A binder at this site had to cover a surface made largely of loops, where hydrophobic side chains lay among polar groups and exposed backbone. Covering the former sheds water profitably, whereas burying the latter is costly unless they find new hydrogen-bond partners. The target was a bacterial TIGR03067 domain-containing protein, and the binder was a nanobody. All structures and outcomes described here were computed, and none was measured.

Target sequence: MMRGLIGGSLLPVLLAACSTTREVFPPLAGHWLPQSAVLGGQDFPVSNFDGAALNLTTESYEFAGDWGTYVLLDWDGSGGMDIHGVHGPNAGRTIPAIYELDWDQLVICYQLGAGDRPEGFESPAGSQVLLVRYSRGL

Starting nanobody: QVQLQESGGGLVQAGGSLRLSCAASGSISRFFLLGWYRQAPGKQRELVAVILNGGISYADSVKGRFTISRDNAKNTVYLQMDSLRPEDTAVYYCNALSGSGGDDNYWGQGTQVTVSS

In silico complex, binder last:
């Protein structure tokens, strides 16, 4: 079964790449500018954020003086996210969310109300689910 | 525990105005979300107006006619409803969602608004 040797690198790549192949995952950390928002099935104008950015580090968030920590439940660029407020209107609160990151685009869907983590990137009518789409700022 | 009590509903002619009040039994300054929802018979509940962390939004069906506001000193949220239409007929519910210490999500009992043609 050594016909893969004609490719010249299949076997060595497989043996060498298992731990050192660098998959390019965009970093979640950054300055994220709201581009659109929907709350309870209705547009929430992003101008209401007064130009504030969502500032993420590897373990913390800050938005317009509201700050705390967050935990990702999945690491492959999408999945569950728990937001733990420390200071501001969400202090002492855990917000269950889902996120999807695609380089310069971030979508976060927040369960602000009483209910389970969102199962999709939508804000149903009459709900207290907030869906925000961000672009990476400079 | 916070209790919310709506008032100001009633019967009004189309084109008229009503002002709803939502009196809270405690401070409203700490609530992340203050809002008005409505539900007509046989209809899904819908968000009418909201103050979310200081930002205000309205349902498309009420933009330009309804105004949400709050008075933190009086612990009261208001919904000014102008140019009322028969399709605004519903029970209106006040909602307050606190970030303090957990997922405190308070709802009032509702106030009936009936708009006659």
């Amino acid at each position: 079964m050594m016909r893969g040797l004609i490719g010249g690198s299949l076997l060595p790549v497989l043996l060498a790449a298992c731990s050192t192949t660098r998959e390019v995952f965009p970093p979640l950390a950054g300055h994220w500018l709201p581009q659109s928002a929907v709350l309870g099935g209705q547009d929430f104008p992003v101008s209401n954020f007064d130009g504030a950015a969502l500032n993420l580090t590897t373990e913390s968030y800050e938005f317009a003086g509201d700050w705390g920590t967050y935990v990702l439940l999945d690491w492959d660029g999408s999945g569950g996210m728990d937001i733990h407020g420390v200071h501001g209107p969400n202090a002492g609160r855990t917000i269950p969310a889902i996120y999807e990151l695609d380089w310069d685009q971030l979508v976060i869907c927040y369960q602000l109300g009483a209910g389970d983590r969102p199962e999709g990137f939508e804000s149903p009518a009459g709900s207290q689910v907030l869906l925000v789409r961000y672009s990476r700022g400079l | 525990q916070v209790q919310l009590q709506e008032s100001g509903g009633g019967l009004v002619q189309a084109g008229g105005s009503l002002r709803l009040s939502c009196a809270a039994s405690g401070s409203i300054s700490r609530f992340f979300l203050l809002g008005w929802y409505r539900q007509a018979p046989g209809k899904q509940r819908e968000l009418v107006a909201v103050i979310l962390n200081g930002g205000i939004s309205y349902a498309d069906s009420v933009k330009g006619r309804f105004t949400i506001s709050r008075d933190n000193a009086k612990n009261t949220v208001y919904l000014q409803m102008d140019s009322l239409r028969p399709e605004d007929t519903a029970v209106y519910y006040c909602n307050a969602l606190s970030g303090s210490g957990g997922d405190d999500n308070y709802w009032g009992q509702g106030t009936q608004v009936t708009v006659s043609s």

Residues are numbered sequentially along each chain, not by an antibody scheme. Every substitution was made in the nanobody, and each trial was built on and compared with the running best, initially the starting design.

The first trial combined Leu52Lys in CDR2 with Asn95Trp in CDR3. Leu52 had rested against the target's Leu39, Phe44 and Leu130, while Asn95 hydrogen-bonded to its Gln128. The pair ranked far lower, and no reliable binding pose emerged. A charge in a hydrophobic patch or a bulky ring in place of a small polar partner could each have been responsible.

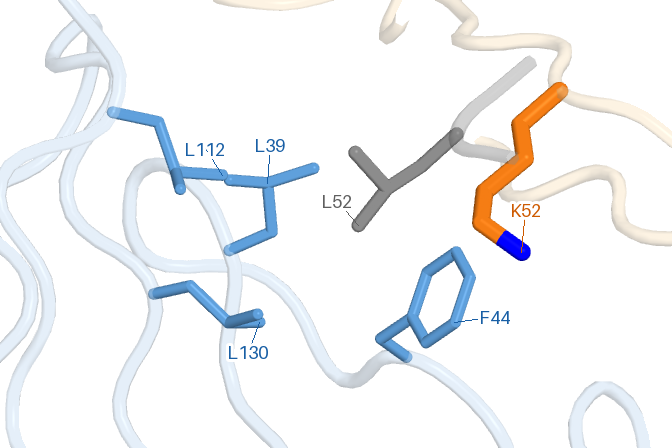
Leu52Lys overlaid on the earlier pose near target Leu39, Phe44 and Leu130, with the old side chain gray, the new one orange and target residues blue. In every panel, a dashed line is a polar contact in that particular model; the text counts only contacts that most of the models share.

Leu52Ala then shortened the same leucine on its own. It was predicted to weaken binding. Alanine touched the target's Phe44 and Asn48 but no longer Leu39 or Leu130, which suggested that a methyl group was too small to fill the patch.

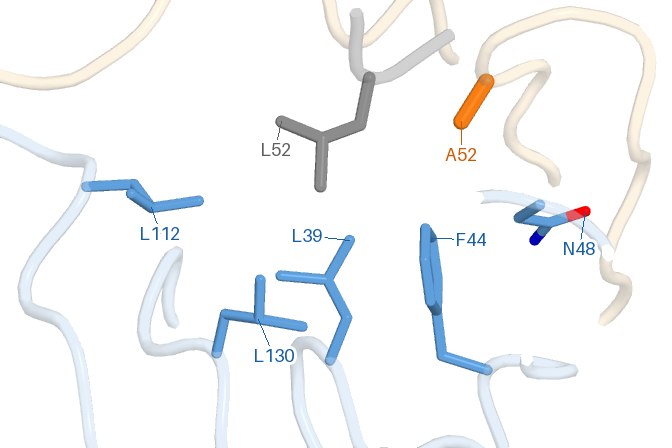
Leu52Ala with target Leu39, Phe44, Asn48 and Leu130.

Leu52Gln was paired with Tyr58Glu, at a CDR2 position that only grazed the target's Gln42. This variant came out behind in the prediction. The pose shifted, Gln52 retained only Phe44, and Glu58 remained peripheral. A polar amide probably suited the patch poorly, although the two effects could not be separated.

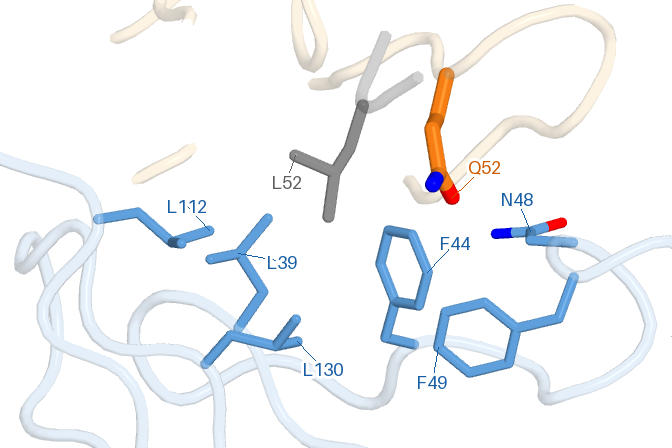
Leu52Gln with target Leu39, Phe44 and Leu130.

Leu97Ile altered a CDR3 residue lying against the target's Arg93 and Leu112. It ranked higher and entered the running best. Isoleucine kept both contacts, and the nanobody's Asp104 gained a salt bridge to Arg93. Branching closer to the backbone may have settled the loop while preserving its hydrophobic contact.

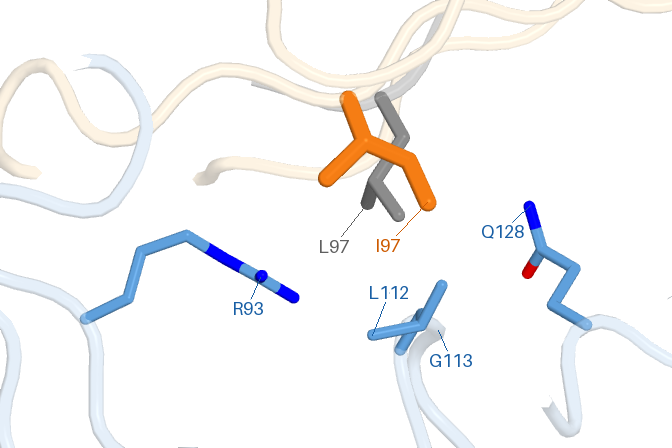
Leu97Ile with target Arg93 and Leu112.

Val50Arg replaced a CDR2 valine that contacted the target's Leu39 and Phe44. By the model, the variant was much less likely to bind. It had no dependable pose, plausibly because a long, charged side chain could not fit between hydrophobic surfaces.

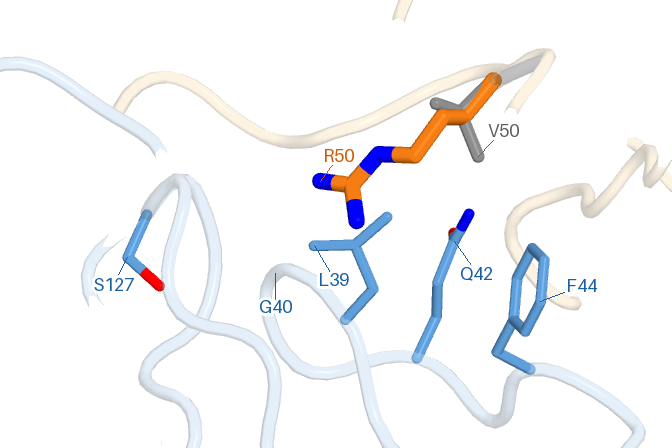
Val50Arg overlaid on the earlier pose near target Leu39 and Phe44.

Asn53Gly and Ile97Leu were tried together. Asn53, in CDR2, had scarcely reached the target's Pro89, while Ile97 touched its Arg93 and Leu112. The combination was computed to be unfavorable. Gly53 made no consistent contact, Leu97 kept only Leu112, and the Asp104 salt bridge disappeared. This agreed with the earlier preference for isoleucine, though Gly53 may have contributed.

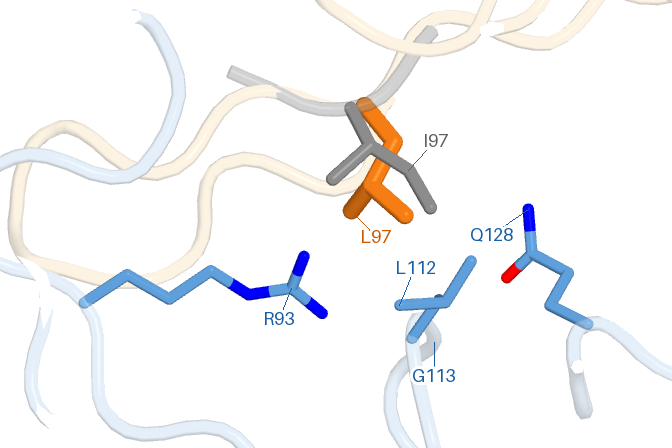
Ile97Leu with target Arg93 and Leu112.

Asp104Gly removed the CDR3 side chain that leaned on the target's Arg93 and formed that salt bridge. It was predicted to strengthen binding and was carried forward. Glycine hardly touched Arg93, so the contacts did not explain the gain. Exposed ion pairs often contribute little, and greater backbone freedom may have been worth more.

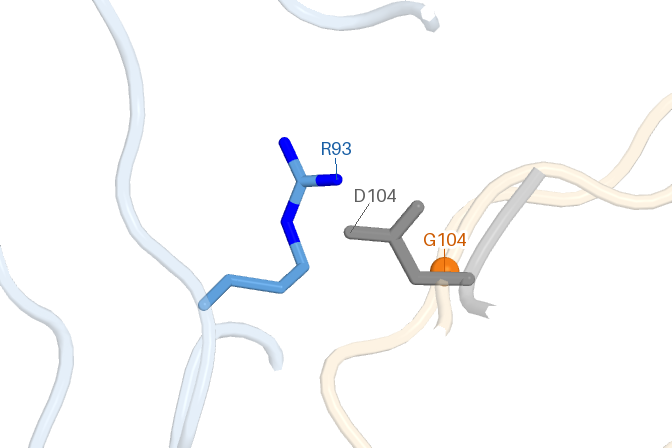
Asp104Gly beside target Arg93.

Leu33Arg changed a CDR1 residue in marginal contact with the target's Leu39 and Leu112. The design ranked far lower and could not be placed on the target with confidence. Even this lightly engaged position apparently left no suitable room for a large, charged group.

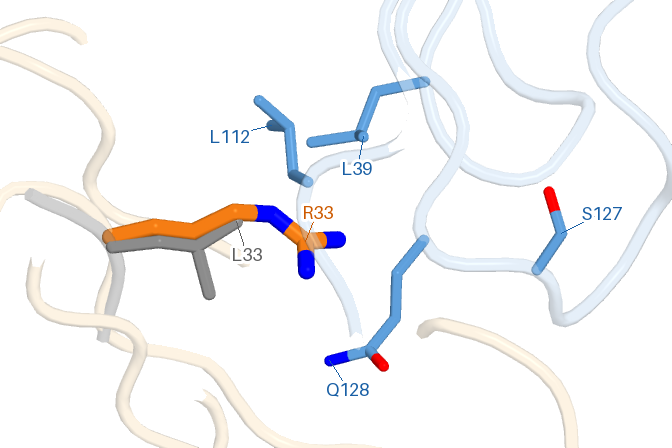
Leu33Arg overlaid on the earlier pose near target Leu39 and Leu112.

Ser100Gly and Asn105Asp came together in CDR3, where Ser100 brushed the target's Ala91 and Asn105 hydrogen-bonded to its Gln128. The pair came out ahead in the prediction, and both joined the running best. Gly100 formed a backbone-to-backbone hydrogen bond with Ala91. Asp105 kept the Gln128 bond, lay against the target's Gly113 and Ala114, and bonded to the Ala114 backbone, while Ile97 lost touch with Arg93. Closer pairing with the target's backbone probably helped, but neither substitution could be credited alone.

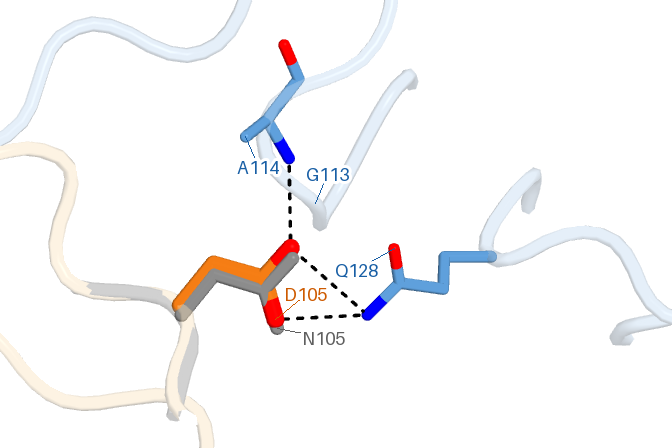
Asn105Asp with target Gly113, Ala114 and Gln128.

Gly104Val restored a side chain where glycine had only skimmed the target's Arg93. The model judged binding less likely. Valine made contact with Arg93, but the neighboring nanobody residue Asp103 lost its backbone hydrogen bond to that arginine and its contact with the target's Ala114. Since glycine had outranked both aspartate and valine, the loop seemed to favor flexibility or minimal bulk here.

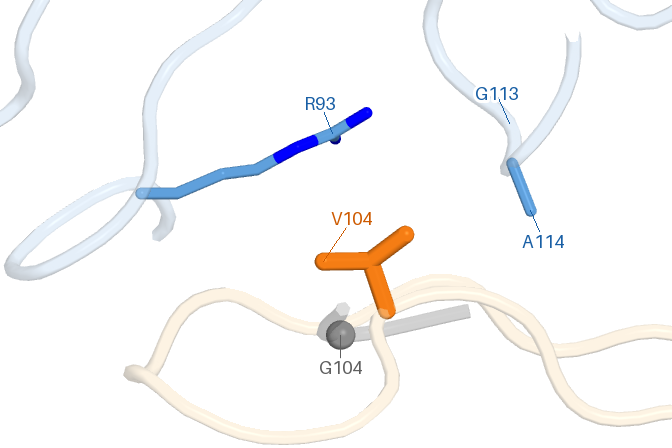
Gly104Val with target Arg93, Gly113 and Ala114.

Ser98Asp placed a carboxylate at a CDR3 position in faint contact with the target's Pro89 and Arg93. It was computed to be unfavorable. Aspartate made no salt bridge to Arg93, and the nanobody's Gly99 and Gly100 lost their backbone bonds to Pro89 and Ala91, respectively. Serine may therefore have mattered chiefly for the shape of the loop.

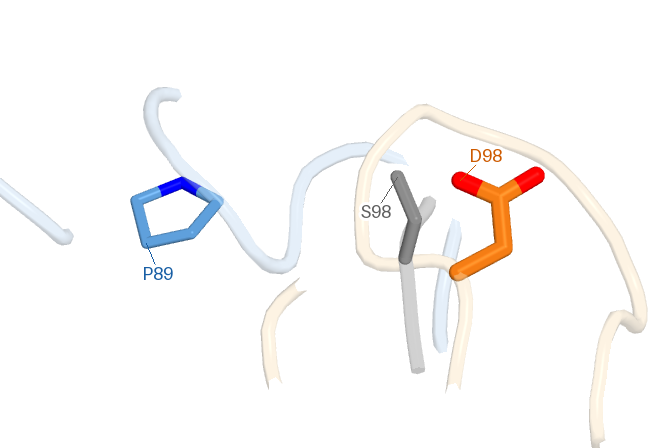
Ser98Asp near target Pro89.

Leu33Tyr revisited the leucine at the fringe of the target's Leu39 and Leu112. The predicted ranking was essentially unchanged, and leucine was retained. Tyrosine engaged both residues more fully, but the nanobody's Phe32 lost the target's Asn90 and Leu112, and its Val50 lost Phe44. Gains and losses appeared to cancel. Tolerance of this ring suggested that arginine's difficulty had involved charge more than size.

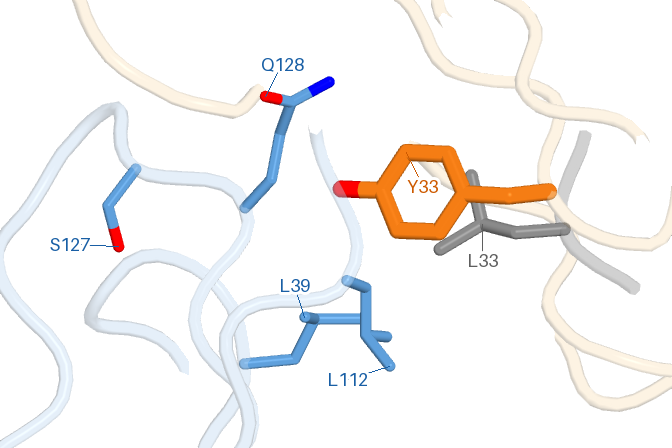
Leu33Tyr with target Leu39 and Leu112.

Ile97Phe was combined with Ser98Asp, replacing the isoleucine on the target's Leu112 and the serine near its Pro89 and Arg93. Binding was predicted to weaken greatly. Phe97 left Leu112 for the target's Arg93, Gly113 and Ala114, Asp98 had no stable contact, and the backbone bonds of nanobody Gly99, Gly100 and Asp103 were lost. The drop exceeded that of Ser98Asp alone, suggesting that the ring further displaced the loop.

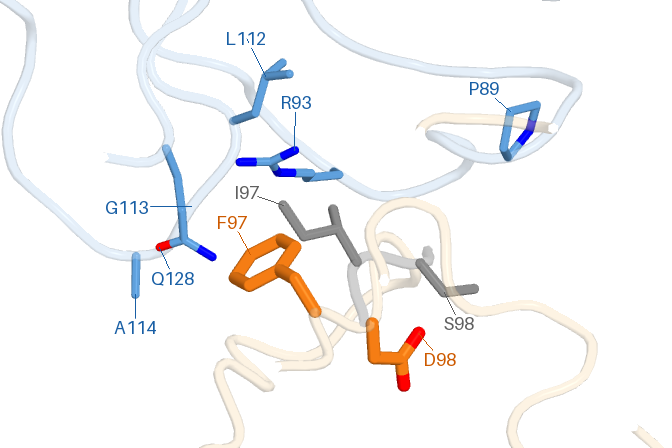
Ile97Phe and Ser98Asp with target Pro89, Arg93, Leu112, Gly113 and Ala114.

Asp105Gln exchanged the residue that hydrogen-bonded to the target's Gln128 and Ala114 backbone. The variant fell far behind in the prediction. Glutamine still touched the target's Gly113 and Ala114 but made neither bond, and nanobody Asp103 and Trp107 also lost contacts. Both asparagine and aspartate had reached Gln128, so the extra methylene probably misplaced the polar group, although the lost charge may also have mattered.

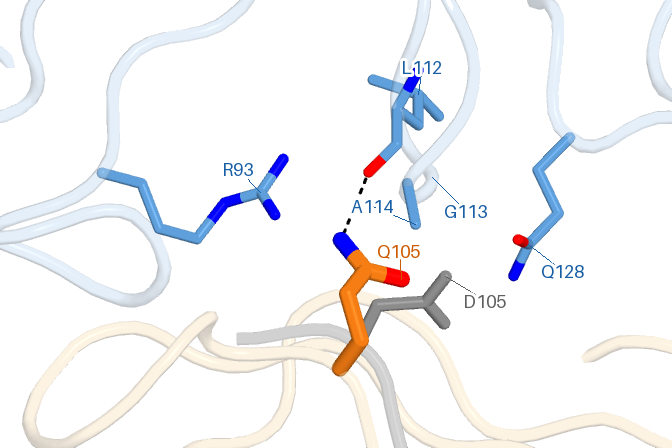
Asp105Gln with target Gly113, Ala114 and Gln128.

Ile56Glu and Ile97Glu were introduced together. Ile56, in CDR2, had bonded through its backbone to the target's Asn48, while Ile97 rested on its Leu112. The result ranked far lower. Glu56 preserved the backbone bond and Glu97 touched the target's Leu112 and Gly113, but the bond from nanobody Gly100 to Ala91 was lost. A carboxylate against leucine was the likelier liability, though it was not tested alone.

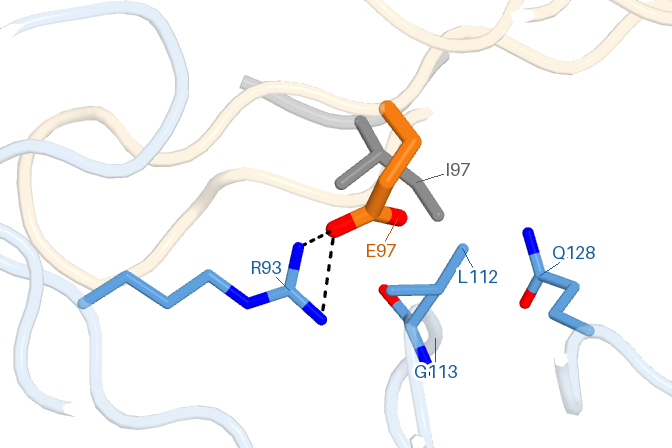
Ile97Glu with target Leu112 and Gly113.

The best design overall carried Leu97Ile, Ser100Gly, Asp104Gly and Asn105Asp, all in CDR3. It ranked far higher than the starting nanobody, and its interface was predicted with confidence.

Final nanobody: QVQLQESGGGLVQAGGSLRLSCAASGSISRFFLLGWYRQAPGKQRELVAVILNGGISYADSVKGRFTISRDNAKNTVYLQMDSLRPEDTAVYYCNAISGGGGDGDYWGQGTQVTVSS

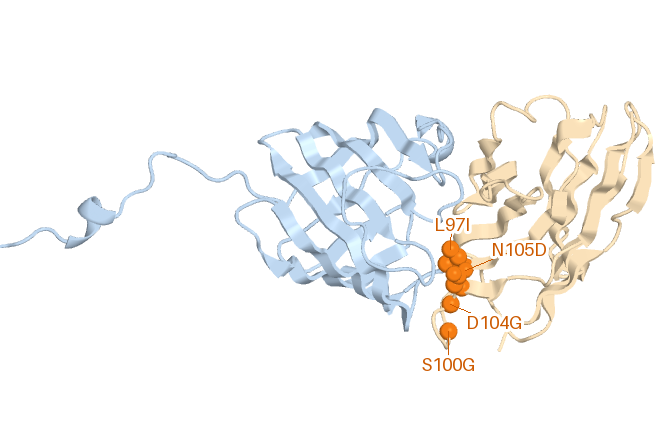
The final complex, with the target pale blue, the nanobody pale orange and side chains differing from the start shown as orange spheres.

The predictions favored a binder that covered the target's Leu39, Phe44, Leu112 and Leu130 with aliphatic side chains: valine at 50, leucine at 52 and isoleucine at 97, with leucine or tyrosine tolerated at 33. They favored short polar partners for the target's Gln128, namely Asn95 and Asp105, and a CDR3 with serine at 98 and glycines at 99, 100 and 104 that could hydrogen-bond along the target's Pro89, Ala91 and Arg93. The nanobody's Phe32, Tyr37, Arg45 and Ser57 supplied further contacts but were never varied. Designs fared worse in the model with charges beside the hydrophobic patch, a smaller residue at 52, a longer one at 105, or added side-chain contact with Arg93 at the expense of backbone hydrogen bonds.